The target is a ubiquitin-like domain-containing protein from Solanales.

Target sequence: MAGEKKLRIKVESPTSEFRAEVNGSGKVMDLIKIIKRAWGSEYMTLHTDSTEMKSDQPLSAYNLRDGSVVKVRVFADAP

Starting binder: MSEEEYRRIMSPRMVRWMERLLRRFGVRLADAEVEELDEAPPEFRARPGARYLRVRSRDYTFDFQILYRGGRPVRARAAIERNERRQ

Predicted structure:
């Protein structure tokens, strides 16, 4: 019954800021997918308060609220 | 750090890749500060024998981890972060 609550997250990447909406009952992977659509297929890690958010964990594990900031660290591999 | 020095750390292919990556962020390698780091920066797990380069521009910092096999560079990974704004 709680799966419809949306969180509005401020996403800070190296080149841009935007707001993303994600189900609060979802996983970190759901947010990663939204960000990857905006950024392409780069490797990335997400962080809140300097803590890495693991992709397989629920978003609720990280005390996110409307307006919470998630920072993106981008990685690239040489071919 | 000179071009000769970082070309001893990275293969020619890796240097070309680094230049392409920098251009995606509007950075020319010739205009950036390049230094070798003595320790792994926080975004990388330290690896024995790895070398690390930091490329700093006005707006971005790129940290590179280069792995070696048989004395030859075989893998490179970059981490990219935006520099903090000055107040």
């Amino acid at each position: 019954m709680a799966g419809e609550k949306k969180l509005r997250i401020k996403v800070e990447s190296p080149t841009s800021e935007f707001r993303a909406e994600v189900n609060g009952s979802g996983k970190v992977m759901d947010l990663i997918k939204i960000i990857k659509r905006a950024w392409g297929s780069e490797y990335m890690t997400l962080h809140t308060d300097s803590t890495e958010m693991k992709s397989d964990q629920p978003l609720s594990a990280y005390n996110l609220r409307d307006g919470s900031v998630v920072k993106v660290r981008v990685f690239a591999d040489a071919p | 750090m000179s071009e000769e020095e970082y070309r001893r750390i990275m293969s020619p292919r890796m240097v070309r890749w680094m230049e392409r990556l920098l251009r995606r962020f509007g950075v020319r390698l010739a205009d950036a500060e390049v230094e070798e780091l003595d320790e792994a920066p926080p975004e990388f797990r330290a690896r024995p024998g790895a070398r690390y380069l930091r490329v700093r521009s006005r707006d971005y910092t790129f940290d590179f981890q280069i792995l070696y096999r048989g004395g030859r560079p075989v893998r490179a990974r970059a981490a990219i972060e935006r520099n903090e704004r000055r107040q």

Every structure and every ranking here is computed, not measured: a structure prediction model's confidence in the interface stands in for the effect of each sequence change.

**Step 1**

Problem: The starting design is the first reference, and three changes are made in strand 4 of the binder: R77->E, A79->L and I80->L. R77 lies against the target's F75 and forms a salt bridge with the target's D77. A79 also rests on F75, while I80 touches the target's V74 and pairs with it through a backbone H-bond. What happens to the ranking?

Solution: The variant ranks lower, and the reference stays as it was. The model no longer places the binder confidently, so no new contacts can be read. One likely contributor is charge, since R77->E sets an acid near the acidic D77, but the three changes can't be separated.

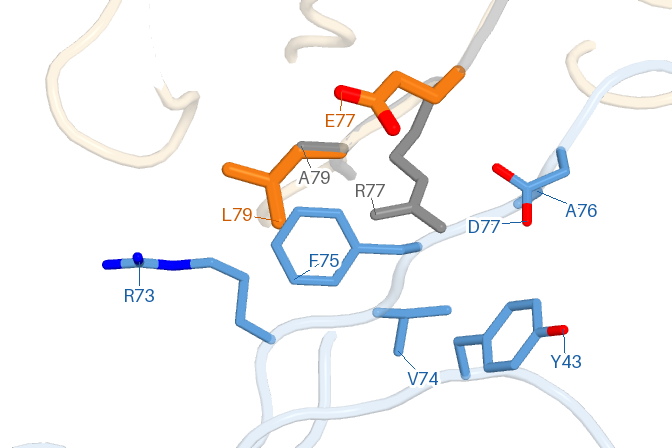
R77->E and A79->L, laid onto the earlier design's pose, with the old side chains gray, the new ones orange and the target's residues, including F75 and D77, blue. Each close-up shows one of several predicted models, with close polar atoms joined by dashes; the text goes by what most predictions agree on, which may be fewer bonds.

**Step 2**

Problem: Two loop changes, E43->A and R45->P, are joined by Y60->N in strand 3. E43 rests on the target's R73 and F75, R45 has no lasting contact, and Y60 lies against the target's P14. Does the trio help or hurt?

Solution: Predicted affinity rises by a large margin, and the variant becomes the reference, carrying A43, P45 and N60. A43 still touches R73 and F75, and P45 still touches nothing steadily. N60 now makes an H-bond to the backbone of P14, which its polar side chain allows. Elsewhere, the binder's R77 also comes to rest on the target's D77. The trio was tested together, so no single change earns the credit.

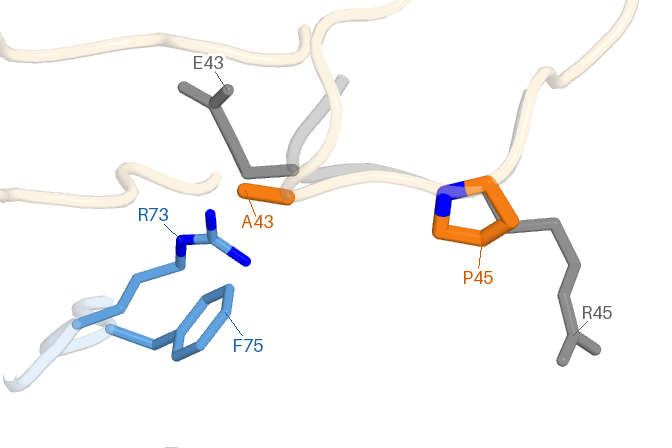
E43->A and R45->P, shown with the target's R73 and F75.

**Step 3**

Problem: One change is made to the new reference, A43->V in the loop. A43 is a small residue touching the target's R73 and F75. Is a slightly larger nonpolar side chain better here?

Solution: It ranks lower, so A43 stays. V43 keeps both contacts, and the binder's L21 and I80 even gain contacts with the target's A76 and V74. The neighboring F44, however, loses its hold on F75. The extra bulk of valine may disturb that neighbor.

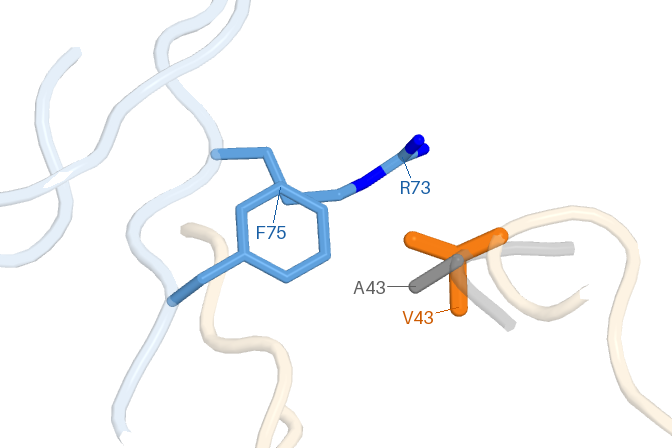
A43->V, shown with the target's R73 and F75.

**Step 4**

Problem: Three changes come together: F44->L in the loop, N60->R in strand 3 and R82->Q in strand 4. F44 lies against the target's F75, and N60 bonds to the backbone of P14. R82 sits loosely among the target's S13, P14, T15, S16, E17 and K71. Where does the variant land?

Solution: Predicted affinity falls sharply, and the reference is unchanged. R60 keeps the bond to P14 and adds contact with it, but L44 only grazes F75, and Q82 remains loosely placed. The binder's R77 and A79 also lose contacts, with the target's D77 and R73 respectively. Leucine has no aromatic ring to set against F75, which may be part of the cause, though the trio hides each share.

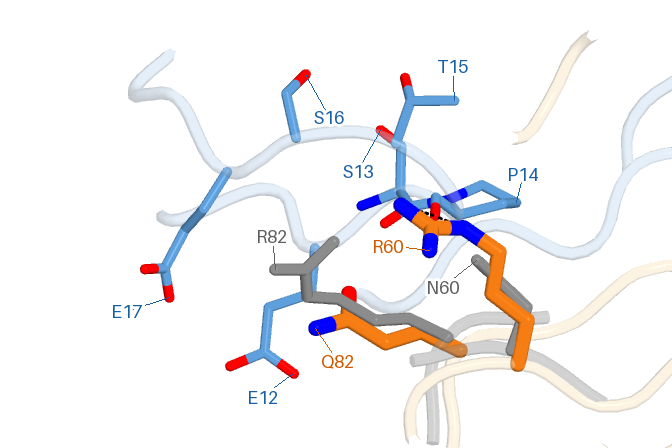
R82->Q and N60->R, shown with the target's S13, P14, S16 and E17 among others.

**Step 5**

Problem: The loop change A43->E is combined with I80->V and E81->Y in strand 4. A43 touches the target's R73 and F75. I80 rests on P14 and shares a backbone H-bond with V74, while E81 contacts R73 and forms a salt bridge with it. Can an acid at 43 make up for the one removed at 81?

Solution: Apparently not, as the variant ranks far lower. E43 does form a salt bridge with R73, and Y81 still touches that residue, but without a charge to pair with it. V80 keeps its backbone bond yet loses P14, plausibly because valine is smaller than isoleucine. Which change costs most is unknown.

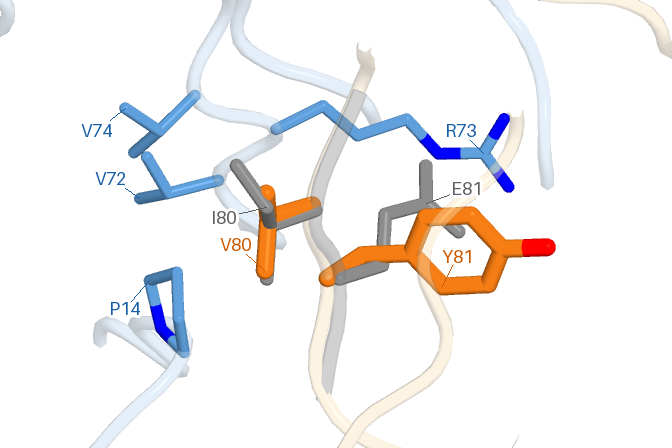
I80->V and E81->Y, shown with the target's P14, R73 and V74 among others.

**Step 6**

Problem: A single change, R85->Y, falls in the loop near the binder's C-terminal end. In the reference, R85 has no steady contact with the target. Does swapping a charged residue for an aromatic one matter?

Solution: The ranking is essentially level, and the reference keeps R85. Y85 finds no steady contact either, so there is probably little at this position for the change to gain or lose.

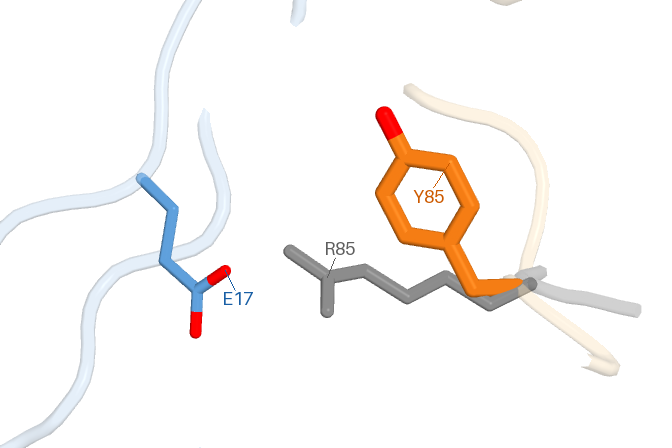
R85->Y, shown with the target's E17.

**Step 7**

Problem: W17->L in helix 2 is made with I80->V in strand 4 and E84->Y in the loop after it. W17 covers the target's A76, D77, A78 and P79. I80 touches P14 and bonds with V74 through the backbone, and E84 has only a faint contact with K71. How does the variant compare?

Solution: It ranks far lower, and the model gives no trustworthy placement from which to read contacts. Leucine is much smaller than tryptophan and would probably cover less of the target's tail. Because the other two changes came along, that remains a suspicion.

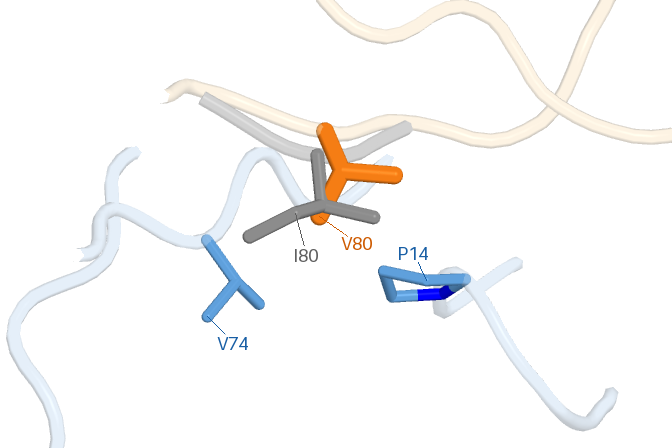
I80->V, shown with the target's P14 and V74.

**Step 8**

Problem: The only change is A79->P, in the middle of strand 4. A79 rests on the target's R73 and F75, between two binder residues, A78 and I80, that make backbone H-bonds to the target. What does proline do here?

Solution: Predicted affinity falls steeply, and confidence in the binder's placement is lost. Proline is rigid and lacks the backbone N–H of other residues, so it probably upsets the strand. With one change made, the drop belongs to it alone.

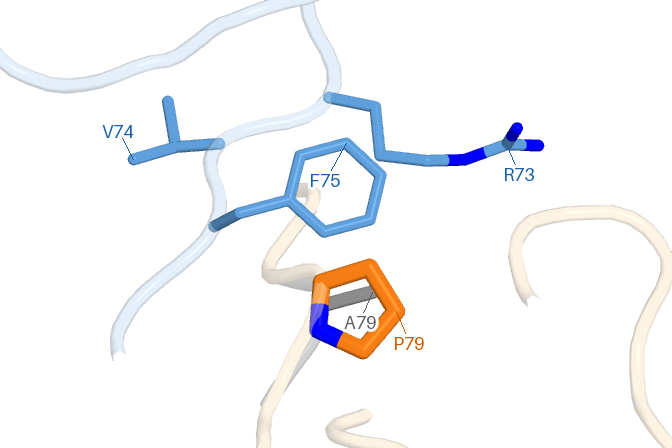
A79->P, laid onto the earlier design's pose, with the target's R73, V74 and F75.

**Step 9**

Problem: Strand 4 takes three changes, A76->G, A79->I and R82->N. The binder's A76 shares a backbone H-bond with the target's A78, A79 touches R73 and F75, and R82 hovers near the stretch from S13 to E17 and near K71. Do these changes improve the fit?

Solution: The variant ranks far lower, although several local contacts look sound. G76 keeps its backbone bond, I79 keeps both its contacts, and N82 gains an H-bond to the backbone of S13 and rests on P14. W17, L21 and I80 gain contacts as well. Against that, the binder's A43, F44 and R77 all lose F75. The bulk of isoleucine may contribute, but the changes can't be told apart.

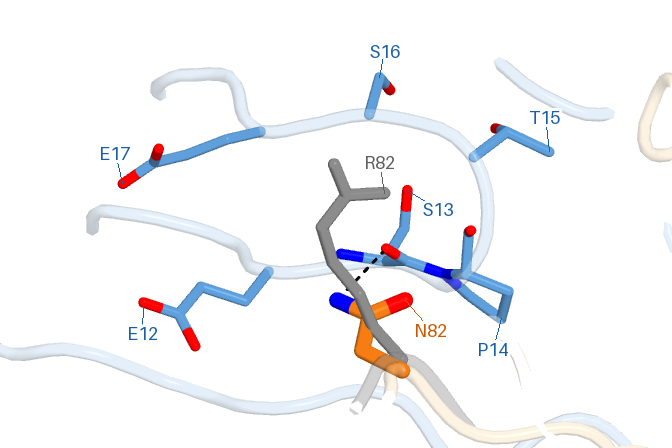
R82->N, shown with the target's S13, P14, S16 and E17 among others.

**Step 10**

Problem: Helix 2 receives W17->V and F25->Y, and strand 4 receives E81->K. W17 covers the target's A76 to P79, F25 lies against P14, T15 and W39, and E81 pairs with R73. What is the result?

Solution: Predicted affinity falls by a wide margin, with no reliable placement to inspect. E81->K would face the positive R73 with another positive charge, a likely penalty, while W17->V removes a large aromatic surface. The blame can't be divided between them.

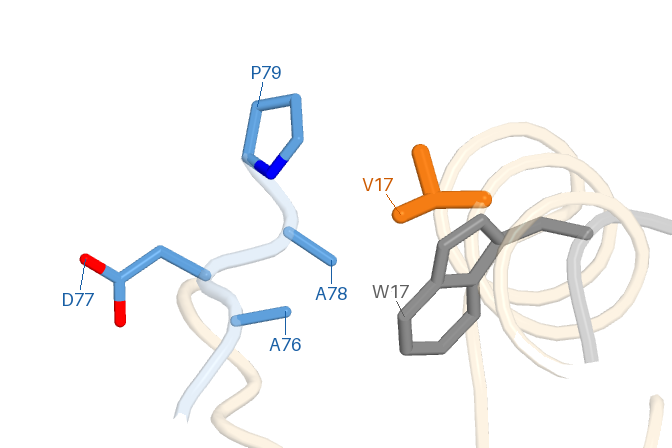
W17->V, shown with the target's A76, D77, A78 and P79.

**Step 11**

Problem: F25->I in helix 2 joins R77->E and E81->I in strand 4. F25 touches the target's P14, T15 and W39. R77 contacts F75 and D77 and forms a salt bridge with D77, and E81 does the same with R73. What follows?

Solution: The variant ranks far below the reference, and its placement is again uncertain. Two salt bridges lose the charge they depend on, which probably weighs against it, though F25->I may add to the loss.

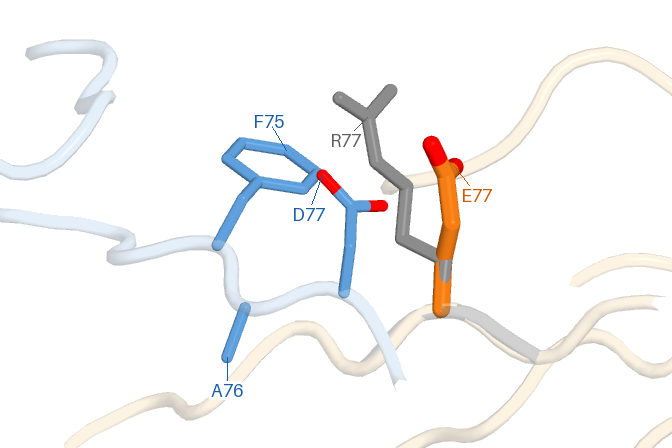
R77->E, laid onto the earlier design's pose, with the target's F75, A76 and D77.

**Step 12**

Problem: F44->I is made alone in the loop. F44 rests on the target's F75. Will another nonpolar side chain do the same job?

Solution: It ranks lower. I44 has no steady contact with the target, A43 loses F75, and the binder's R77 no longer rests on D77; L21 gains the target's A76. Isoleucine is nonpolar but not aromatic, which may be why it fails to replace phenylalanine against F75.

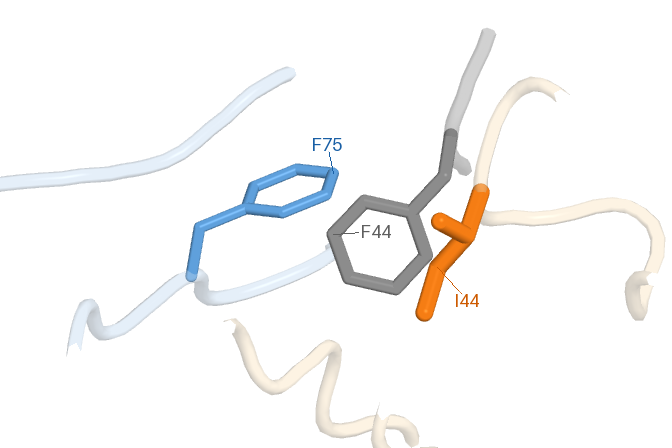
F44->I, shown with the target's F75.

**Step 13**

Problem: A79->E, again a lone change, puts an acid in strand 4 where alanine touches the target's R73 and F75. Does a negative charge near R73 pay off?

Solution: No: predicted affinity drops sharply. E79 still touches both residues, but no salt bridge with R73 appears, and the binder's R13 loses its H-bond to the backbone of P79. These contacts don't fully explain so large a fall.

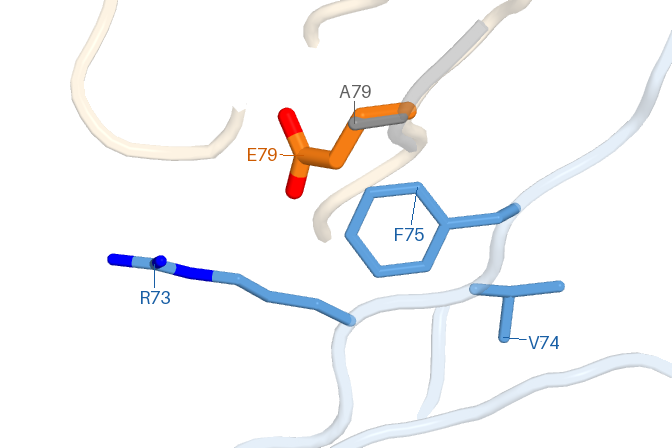
A79->E, shown with the target's R73, V74 and F75.

**Step 14**

Problem: R77->Y is tested by itself in strand 4. R77 touches the target's F75 and D77 and holds a salt bridge with D77. Can an aromatic ring replace it?

Solution: The variant ranks far lower. Y77 still touches D77 but loses both F75 and the salt bridge. Tyrosine carries no positive charge to pair with the acid, a likely reason for the drop.

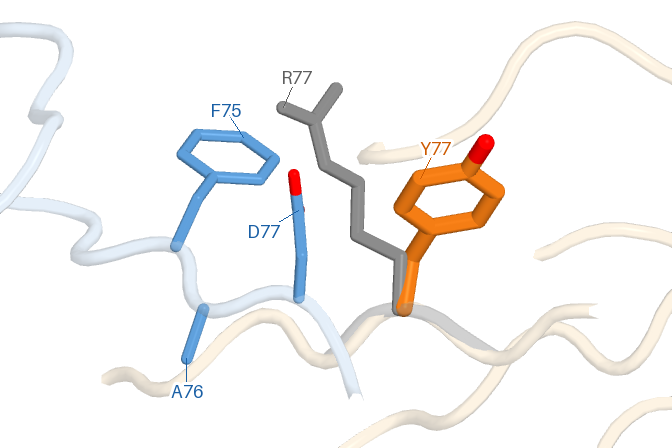
R77->Y, shown with the target's F75, A76 and D77.

**Step 15**

Problem: R13->K in helix 2, N60->V in strand 3 and A78->M in strand 4 are made together. R13 bonds to the backbone of the target's P79, N60 to that of P14, and the binder's A78 pairs with the target's A76 through a backbone H-bond. How does the set fare?

Solution: It ranks lower. K13 merely brushes P79, and V60 touches P14 but, being nonpolar, has lost the side-chain H-bond. M78 keeps its backbone bond, and I80 gains contact with V74. The lost H-bonds may matter, but no change is isolated.

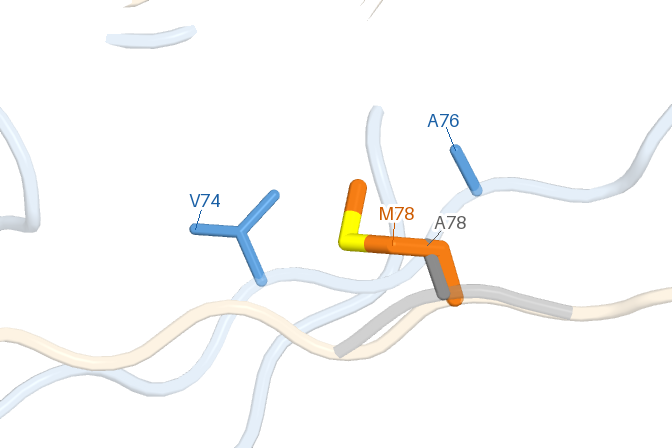
A78->M, shown with the target's V74 and A76.

**Step 16**

Problem: R13->M and R20->Y in helix 2 accompany E81->F in strand 4. R13 bonds to the backbone of P79, R20 is only faintly in touch with P79, and E81 pairs with R73. Is more nonpolar and aromatic surface an advantage?

Solution: Not here, since predicted affinity falls. M13 rests on P79, Y20 has no steady contact, and F81 touches R73 without a salt bridge. L21 gains the target's A76. Losing the charge at 81 is a plausible cause, but not an isolated one.

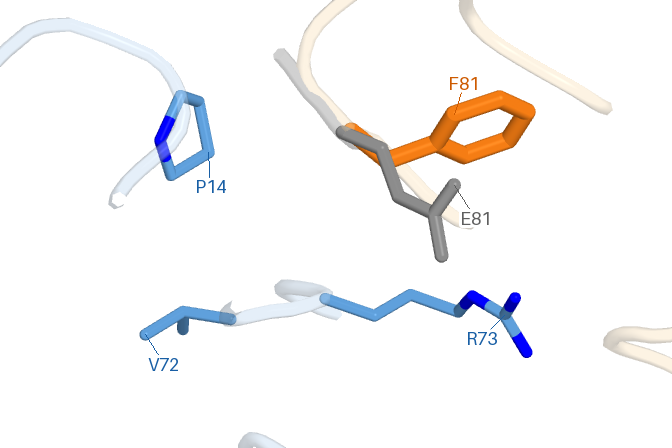
E81->F, shown with the target's P14, V72 and R73.

**Step 17**

Problem: E81->D, made alone in strand 4, keeps the acid but shortens its side chain. E81 touches the target's R73 and forms a salt bridge with it. Does the length matter?

Solution: The variant ranks higher and becomes the reference. D81 keeps both the contact and the salt bridge. L21 gains the target's A76 and I80 gains V74, while R13 loses its H-bond to P79. The shorter acid may simply fit better, but similar gains at L21 and I80 came with a lower ranking in step 3, so they don't settle the matter.

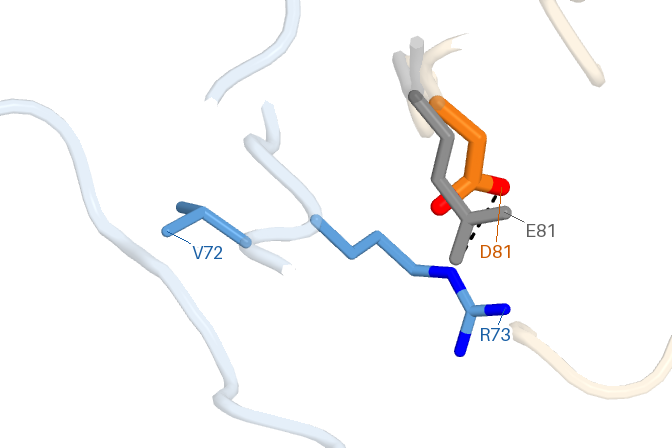
E81->D, shown with the target's V72 and R73.

The last reference is the best design overall, ranking far above the start. It carries E43->A, R45->P, Y60->N and E81->D.

Final binder: MSEEEYRRIMSPRMVRWMERLLRRFGVRLADAEVEELDEAPPAFPARPGARYLRVRSRDNTFDFQILYRGGRPVRARAAIDRNERRQ

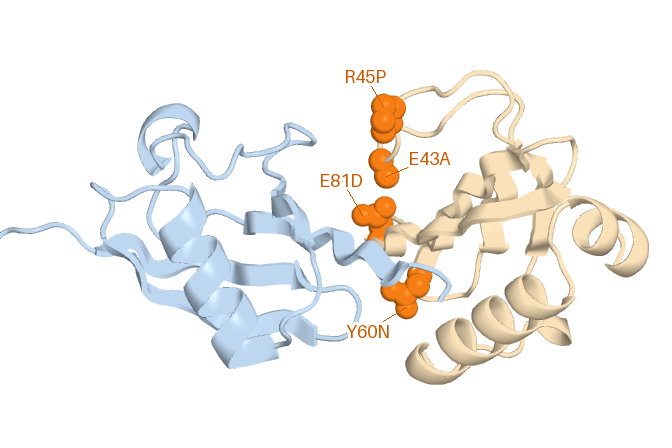
The whole final complex, target pale blue and binder pale orange, with the side chains that differ from the start as orange spheres.

What does this target want from a binder? The predictions favor a strand 4 that pairs with the target's V74 to A78 stretch and carries charges opposite to its neighbors. Position 77 wants arginine, facing D77: tyrosine alone fails, and glutamate fails in both sets that include it. Position 81 wants a short acid facing R73; aspartate outranks glutamate, and the uncharged or positive replacements all sit in lower-ranked sets. Position 79 wants small alanine, with proline and glutamate each clearly worse alone.

Around F75, the predictions favor phenylalanine at 44 and alanine at 43, where valine alone ranks lower. In helix 2, a broad aromatic at 17 seems to suit the target's tail, and phenylalanine at 25 suits P14 and T15, though both were tested only in mixed sets. The same doubt covers isoleucine at 80 and asparagine at 60, whose side chain can bond to P14's backbone. Position 85 appears tolerant. Things to avoid are matching charges beside R73 or D77, proline within strand 4, and trusting a gained contact by itself: several lower-ranked variants gained some too.